The target is a DUF1801 domain-containing protein from Gammaproteobacteria.

Target sequence: MQGKDLRDLLEAHPDAKHHLSDANDYLVSYRFDTGTEVAFDPRTVKKCSVFLAKKPPAGLYHPDDLVIYEDDDEPSSALRRVSTKLASTRPLYRVRLKDPDLAKELLDWARLA

Starting minibinder sequence: NREEQEAEIDKLFGQIEMAIAEKRPSISKSTYADFRAQLFAHILRAMKATTSEERQALIDDLRALLAEVQAA

The predicted pose of the binder on its target:
């Protein structure tokens, strides 16, 4: 799944709005009506993934597709420019998105989490 | 207790997802979509559960869904 496909899903999502972009579009963030923020690289061709503030339930991702950032980890310097909320959250989660239907379920869950 | 119930629920979510994925080549697209929809509805139900009775009922229903997927 490409970064542009994730951008298209969020642009079509009635409860999500574009929040911030890094100066070179390295990362973009979206904010749901619930205050939940997600961030990703819209230029990714093969390995699009999304930053999340909470661990998704099993069933919404494959275990090999989850990355956890602990207290001492630095995920991306661009993240602070698009979401101070995600950048200051530990543990922080990143999920690789392979299936658009699963990605939509994950985003719908994230909005309510 | 609550922690034990929540751990069992998350375990069952993973088991059901793996079972659906294993069955995917041998079931119709509509059956697959129905199983995904049921799993997602239970995930939302777990987010709203506030009592031990609600969590136990969810565990029972997840075990039934897993058995249904495995038998498909």
């Amino acid at each position: 799944m490409q970064g542009k496909d994730l951008r298209d899903l969020l642009e079509a999502h009635p409860d999500a709005k574009h929040h911030l972009s890094d100066a070179n579009d390295y990362l973009v963030s979206y904010r749901f009506d619930t205050g939940t923020e997600v961030a990703f690289d819209p230029r990714t061709v093969k390995k699009c993934s999304v930053f999340l503030a909470k661990k998704p339930p099993a069933g919404l991702y494959h275990p090999d597709d989850l990355v956890i950032y602990e207290d001492d980890d630095e995920p991306s310097s661009a993240l602070r420019r698009v979401s101070t909320k995600l950048a200051s959250t530990r543990p922080l989660y990143r999920v690789r998105l392979k299936d658009p239907d699963l990605a939509k379920e994950l985003l719908d869950w994230a909005r309510l989490a | 207790n609550r922690e034990e119930q929540e751990a069992e629920i998350d375990k069952l979510f993973g088991q059901i997802e793996m079972a659906i994925a294993e069955k995917r080549p041998s079931i119709s697209k509509s059956t697959y979509a129905d199983f995904r929809a049921q799993l997602f509805a239970h995930i939302l139900r777990a987010m709203k559960a506030t009592t031990s009775e609600e969590r136990q009922a969810l565990i029972d229903d997840l075990r039934a869904l897993l058995a249904e997927v495995q038998a498909a």

All structures and binding effects described here are computed predictions, not measurements.

Q: Hypothetically, would R24K, in the binder's first helix, make the starting design worse at binding the target or better?

A: Better, by prediction. R24 has no stable contact with the target, whereas K24 forms a salt bridge with the target's loop residue D99. Both side chains are positive, so the gain may reflect either that pairing or the removal of the bulkier arginine. This candidate becomes the working design.

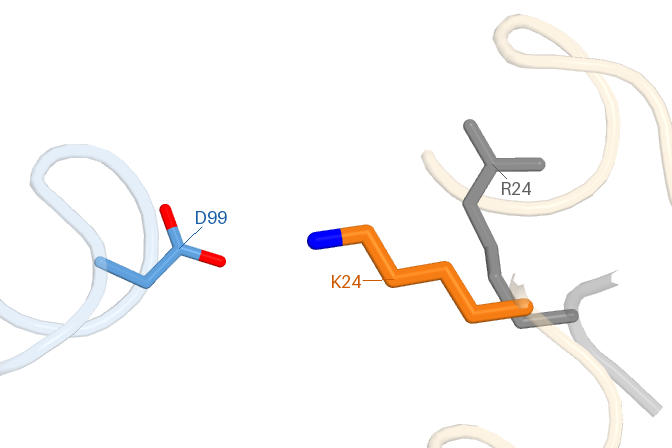
R24K is shown near the target's D99, with the old side chain gray, the new one orange and the target residue blue. Only one of the repeated predictions is pictured each time, with dashes for its possible hydrogen bonds; a bond that most other predictions lack is treated as absent in the text.

Q: What would you expect F13L+F40L, with edits in the first and second helices respectively, to do to binding strength?

A: Weaken it greatly, the prediction says. Binder position 13 keeps the target's A58 but loses P57, while position 40 keeps the target's E105 but loses L60 and D108. Despite some new contacts elsewhere, the binder's D10 and R36 also lose their hydrogen bonds to the target backbone. Shrinking both side chains may shift how the binder sits, though neither edit can be blamed alone. Neither is kept.

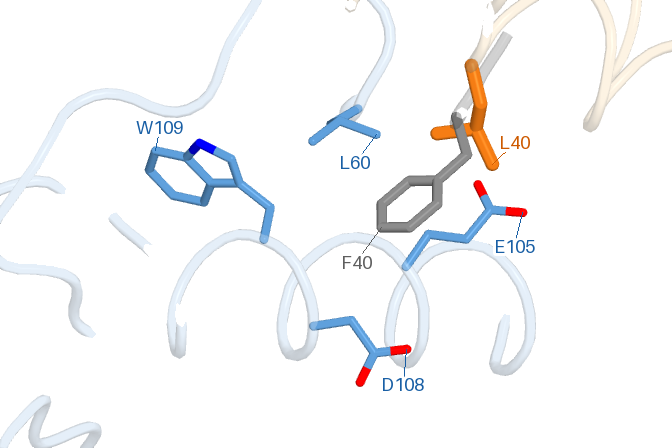
F40L is shown with the target's L60, E105, D108 and W109.

Q: Is the E17N+M47T candidate worth pursuing for binding?

A: Yes, it is predicted to bind far better. In the first helix, N17 rests against the target's G59 as E17 did, and adds a hydrogen bond to the backbone of the target's Y61. A short, neutral amide plausibly suits this loop, since it can both donate and accept hydrogen bonds. In the second helix, T47 gives up methionine's contacts with the target's W109 and L112. Meanwhile the binder's D10, M18 and I43 gain packing against the target's A58, H62 and G59, respectively. The edits arrive together, so we cannot divide the credit, and both join R24K in the working design.

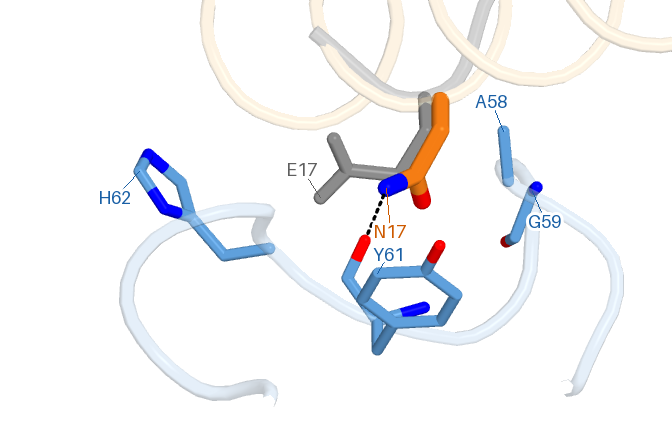
E17N is shown with the target's A58, G59, Y61 and H62.

Q: Frankly, is D10L, in the first helix, bad news for binding?

A: Yes, predicted binding suffers badly. D10 lies against the target's A58 and hydrogen-bonds to its backbone. With leucine, the binder cannot be placed reliably on the target, so there are no new contacts to inspect. A likely reason is that a hydrocarbon side chain cannot make that hydrogen bond. D10 stays.

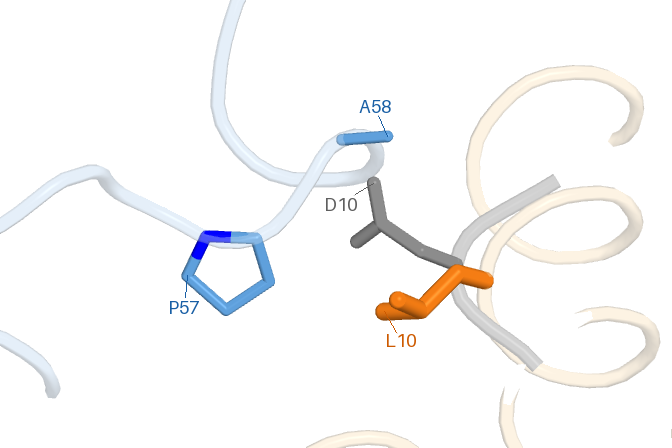
D10L is shown beside the target's P57 and A58.

Q: Would the F13Y candidate bind the target less well than the working design?

A: Yes, far less well, as modelled. F13 sits against the target's loop residues P57 and A58, and the tyrosine candidate has no trustworthy bound arrangement. Tyrosine adds only a hydroxyl, which suggests that the tip of the rigid ring lacks either room or a partner for it. We keep F13.

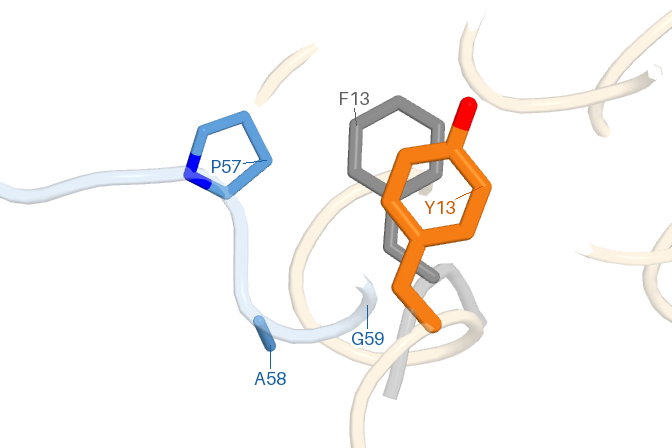
F13Y is shown with the target's P57, A58 and G59.

Q: Suppose we make F13I+F40L: does binding get worse or better?

A: Much worse, by prediction. In the working design, F13 covers the target's P57 and A58, and F40 reaches across its L60, E105, D108 and W109. With both rings replaced by smaller, branched side chains, the binder's placement becomes uncertain. Lost packing surface may contribute, but this pair does not tell us which edit matters more. Both are set aside.

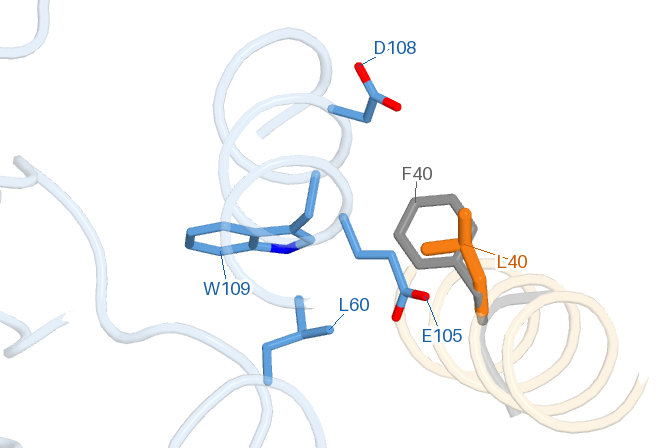
F40L appears among the target's L60, E105, D108 and W109.

Q: What, if anything, should K29S in the second helix do to the strength of binding?

A: Probably nothing, as the computed result is about the same. Neither lysine nor serine holds a contact with the target here, so the lost length and charge seem to matter little. The working design retains K29.

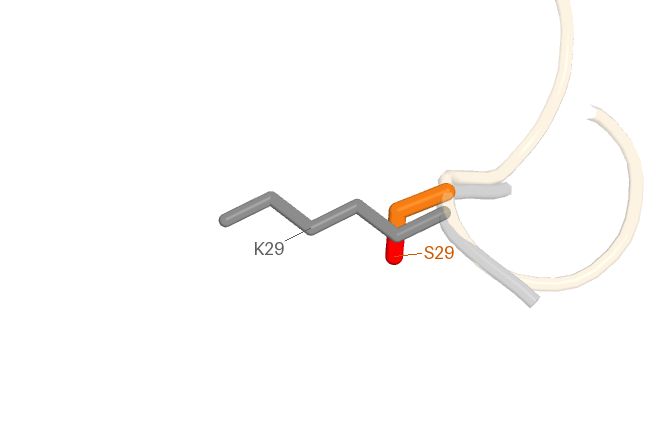
K29S is shown with no target residue close enough to be drawn.

Q: Does R36Y, in the second helix, merit pursuing for binding?

A: No, it is expected to bind far worse. R36 hydrogen-bonds to the backbone of the target's G59, leans on its L102 and forms a salt bridge with its E105. Y36 makes no lasting contact. The binder's F40 picks up the target's L102 but loses D108, while the binder's K24 loses its salt bridge and D10 its packing. Arginine's long chain and positive, hydrogen-donating tip appear to link the target's loop and helix as tyrosine cannot. R36 stays.

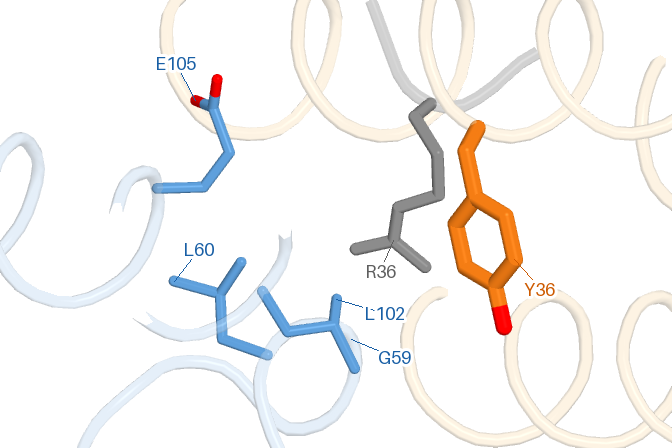
R36Y is shown with the target's G59, L60, L102 and E105.

Q: Honestly, does F13Q spell trouble for binding?

A: No, the prediction is neutral. Where F13 lies firmly against the target's P57 and A58, Q13 only grazes those residues and G59. The contacts do not explain why this costs so little, but an aromatic ring is evidently not required. Perhaps flexible glutamine can turn its polar end away from a poor fit, while tyrosine cannot. With no gain, the edit is not carried forward.

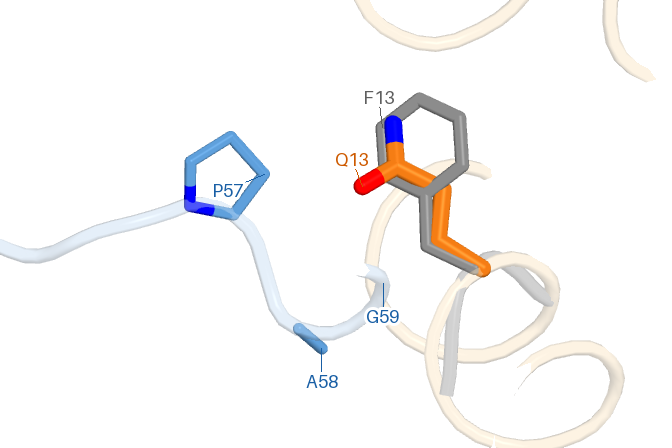
F13Q is shown beside the target's P57, A58 and G59.

Q: Would R2K+F40L bind less well than the working design?

A: No, it is predicted to bind about as well. Position 2, early in the first helix, has no regular target partner with either residue. L40 keeps the target's E105 but lets go of L60, D108 and W109, and the binder's I43 loses the target's G59. Unless R2K somehow compensates, leucine is tolerated at position 40. That points to the position 13 edits, alone or together with F40L, as the trouble in the earlier pairs. The working design is unchanged.

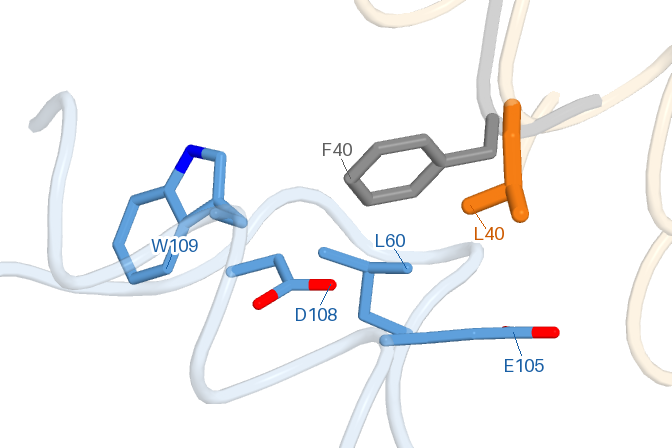
F40L is drawn alongside the target's L60, E105, D108 and W109.

Q: Hypothetically, would L39S+F40V, at neighbouring positions in the second helix, make binding worse or better?

A: Far worse, as computed. The binder's L39 touches the target's G59, and F40 spans the target's L60 and nearby helical residues. After the edits, no dependable bound position emerges. A small polar serine beside a short valine may leave too little nonpolar surface, though we cannot separate their effects. Neither is kept.

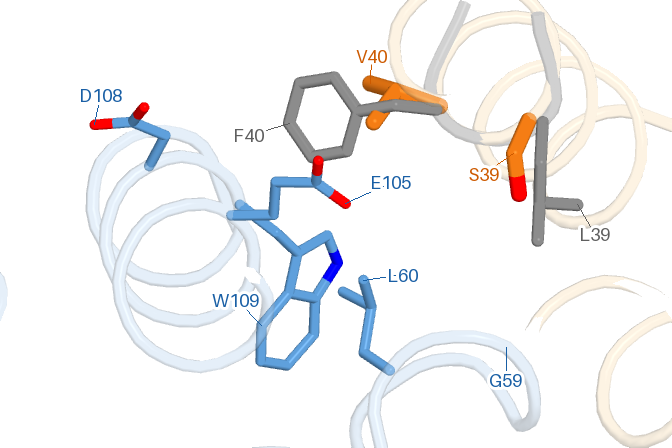
L39S+F40V is shown with the target's G59, L60, E105, D108 and W109.

Q: What effect on binding, if any, would you expect from Y32K in the second helix?

A: A large predicted weakening. Y32 only brushes the target's D99 and L102, and K32 keeps no steady hold on either. The other losses lie elsewhere: the binder's K24 no longer pairs with the target's D99, and its R36 and D10 lose packing against the target's L102 and A58, respectively. The ring may support its neighbours, or another positive charge may disturb K24 and R36. Y32 stays.

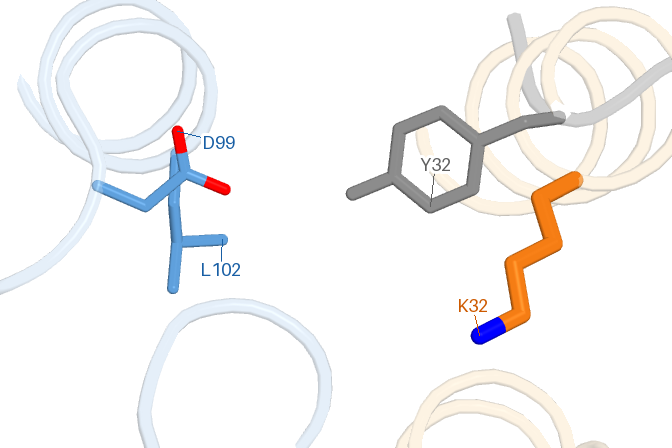
Y32K is shown near the target's D99 and L102.

Q: Is the K24H candidate worth taking further?

A: Not for binding, which is predicted to be about unchanged. K24's salt bridge with the target's D99 disappears, and H24 finds no lasting partner. The bridge therefore looks dispensable in this design, and the earlier gain from R24K may owe something to removing arginine. We stay with K24.

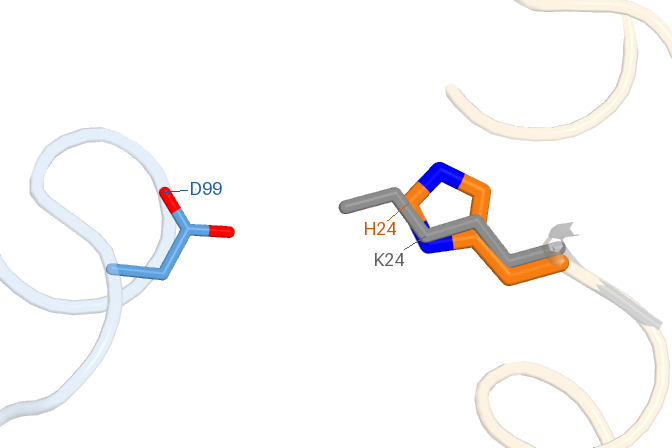
K24H is shown near the target's D99.

Q: Plainly put, is F40Y bad news for binding?

A: No, it is neutral news in the prediction. Y40 still lies against the target's L60 and E105, and trades packing on its D108 and W109 for a hydrogen bond to the W109 backbone. The added hydroxyl seems to find a partner here, which may offset the lost packing. F40 remains.

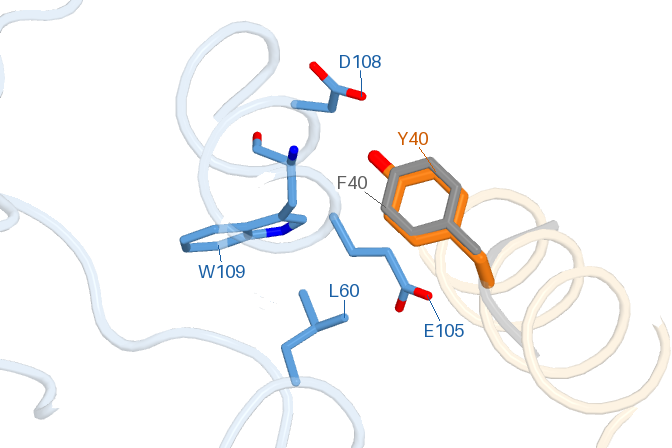
F40Y is shown with the target's L60, E105, D108 and W109.

Q: Would the R36N candidate hold the target less well than the working design does?

A: Yes, far less well, by prediction. R36 engages the target's G59, L102 and E105, whereas the asparagine candidate yields no credible placement. Asparagine can form hydrogen bonds, but it is short and uncharged. Taken with R36Y, this suggests that the site needs arginine's combination of reach and positive charge. The edit is dropped.

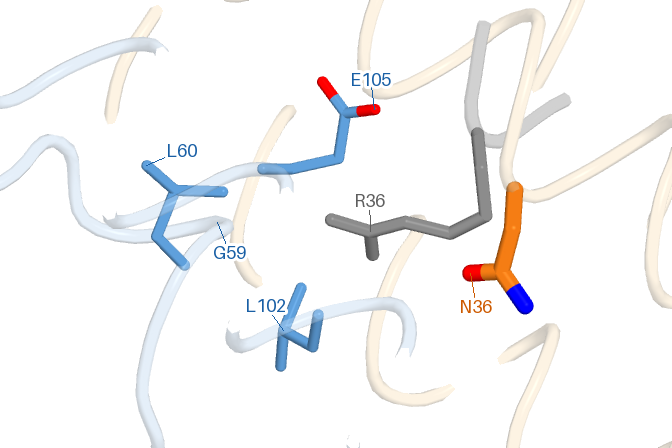
R36N is shown with the target's G59, L60, L102 and E105.

Q: Imagine D10E+F13Y, both in the first helix: worse binding or better?

A: Much worse, as modelled. D10 and F13 normally meet the target around P57 and A58, and after the edits it is unclear where the binder sits. F13Y alone already causes a large predicted loss, so we cannot tell whether the longer glutamate would be tolerated at position 10. Neither edit is kept.

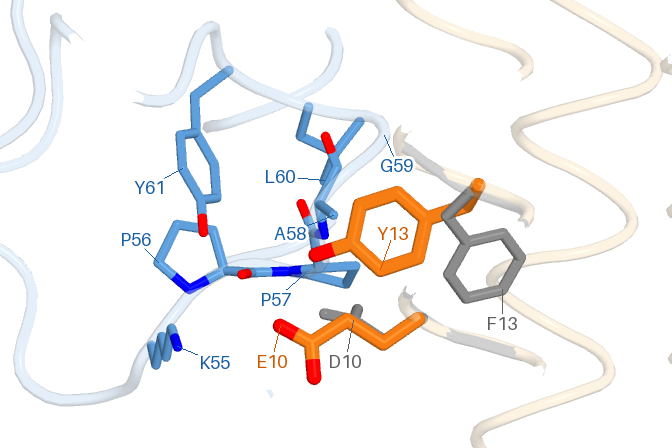
D10E+F13Y is laid onto the working design's pose, beside target residues K55 through Y61.

The best design of the series carries R24K+E17N+M47T. It is predicted to bind far better than the start, and its interface is modelled with confidence.

Final sequence: NREEQEAEIDKLFGQINMAIAEKKPSISKSTYADFRAQLFAHILRATKATTSEERQALIDDLRALLAEVQAA

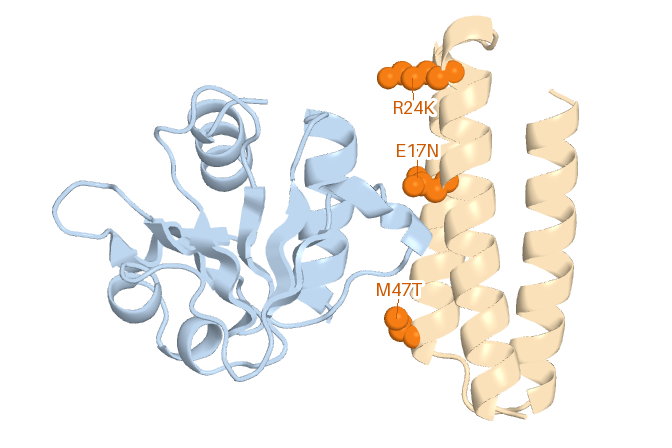
The whole final complex is shown with the target pale blue, the binder pale orange and the side chains that differ from the start as orange spheres.

So what does this target want? The predictions favor a binder that grips the stretch from the target's P57 to H62, largely through backbone hydrogen bonds and close packing, while reaching the helical surface around its E105. On the binder, that means aspartate at 10 for the target's A58 backbone and arginine at 36 to link the target's G59 and E105. Asparagine at 17, which bonds to the target's Y61 backbone, is favored together with threonine at 47. Tyrosine at 32 is worth keeping despite its light contact, and M18, L39 and I43 supply nonpolar packing, though none of those three is tested alone.

Other binder positions allow some choice. Position 13 accepts phenylalanine or glutamine, and position 40 accepts phenylalanine, tyrosine and apparently leucine. At 24, lysine is favored over arginine, and histidine does about as well as lysine. Positions 2 and 29 seem indifferent to the edits tried.

The predictions argue against leucine at 10, tyrosine at 13, lysine at 32, and tyrosine or asparagine at 36. They also disfavor shrinking F40 while putting leucine or isoleucine at 13, or serine at 39.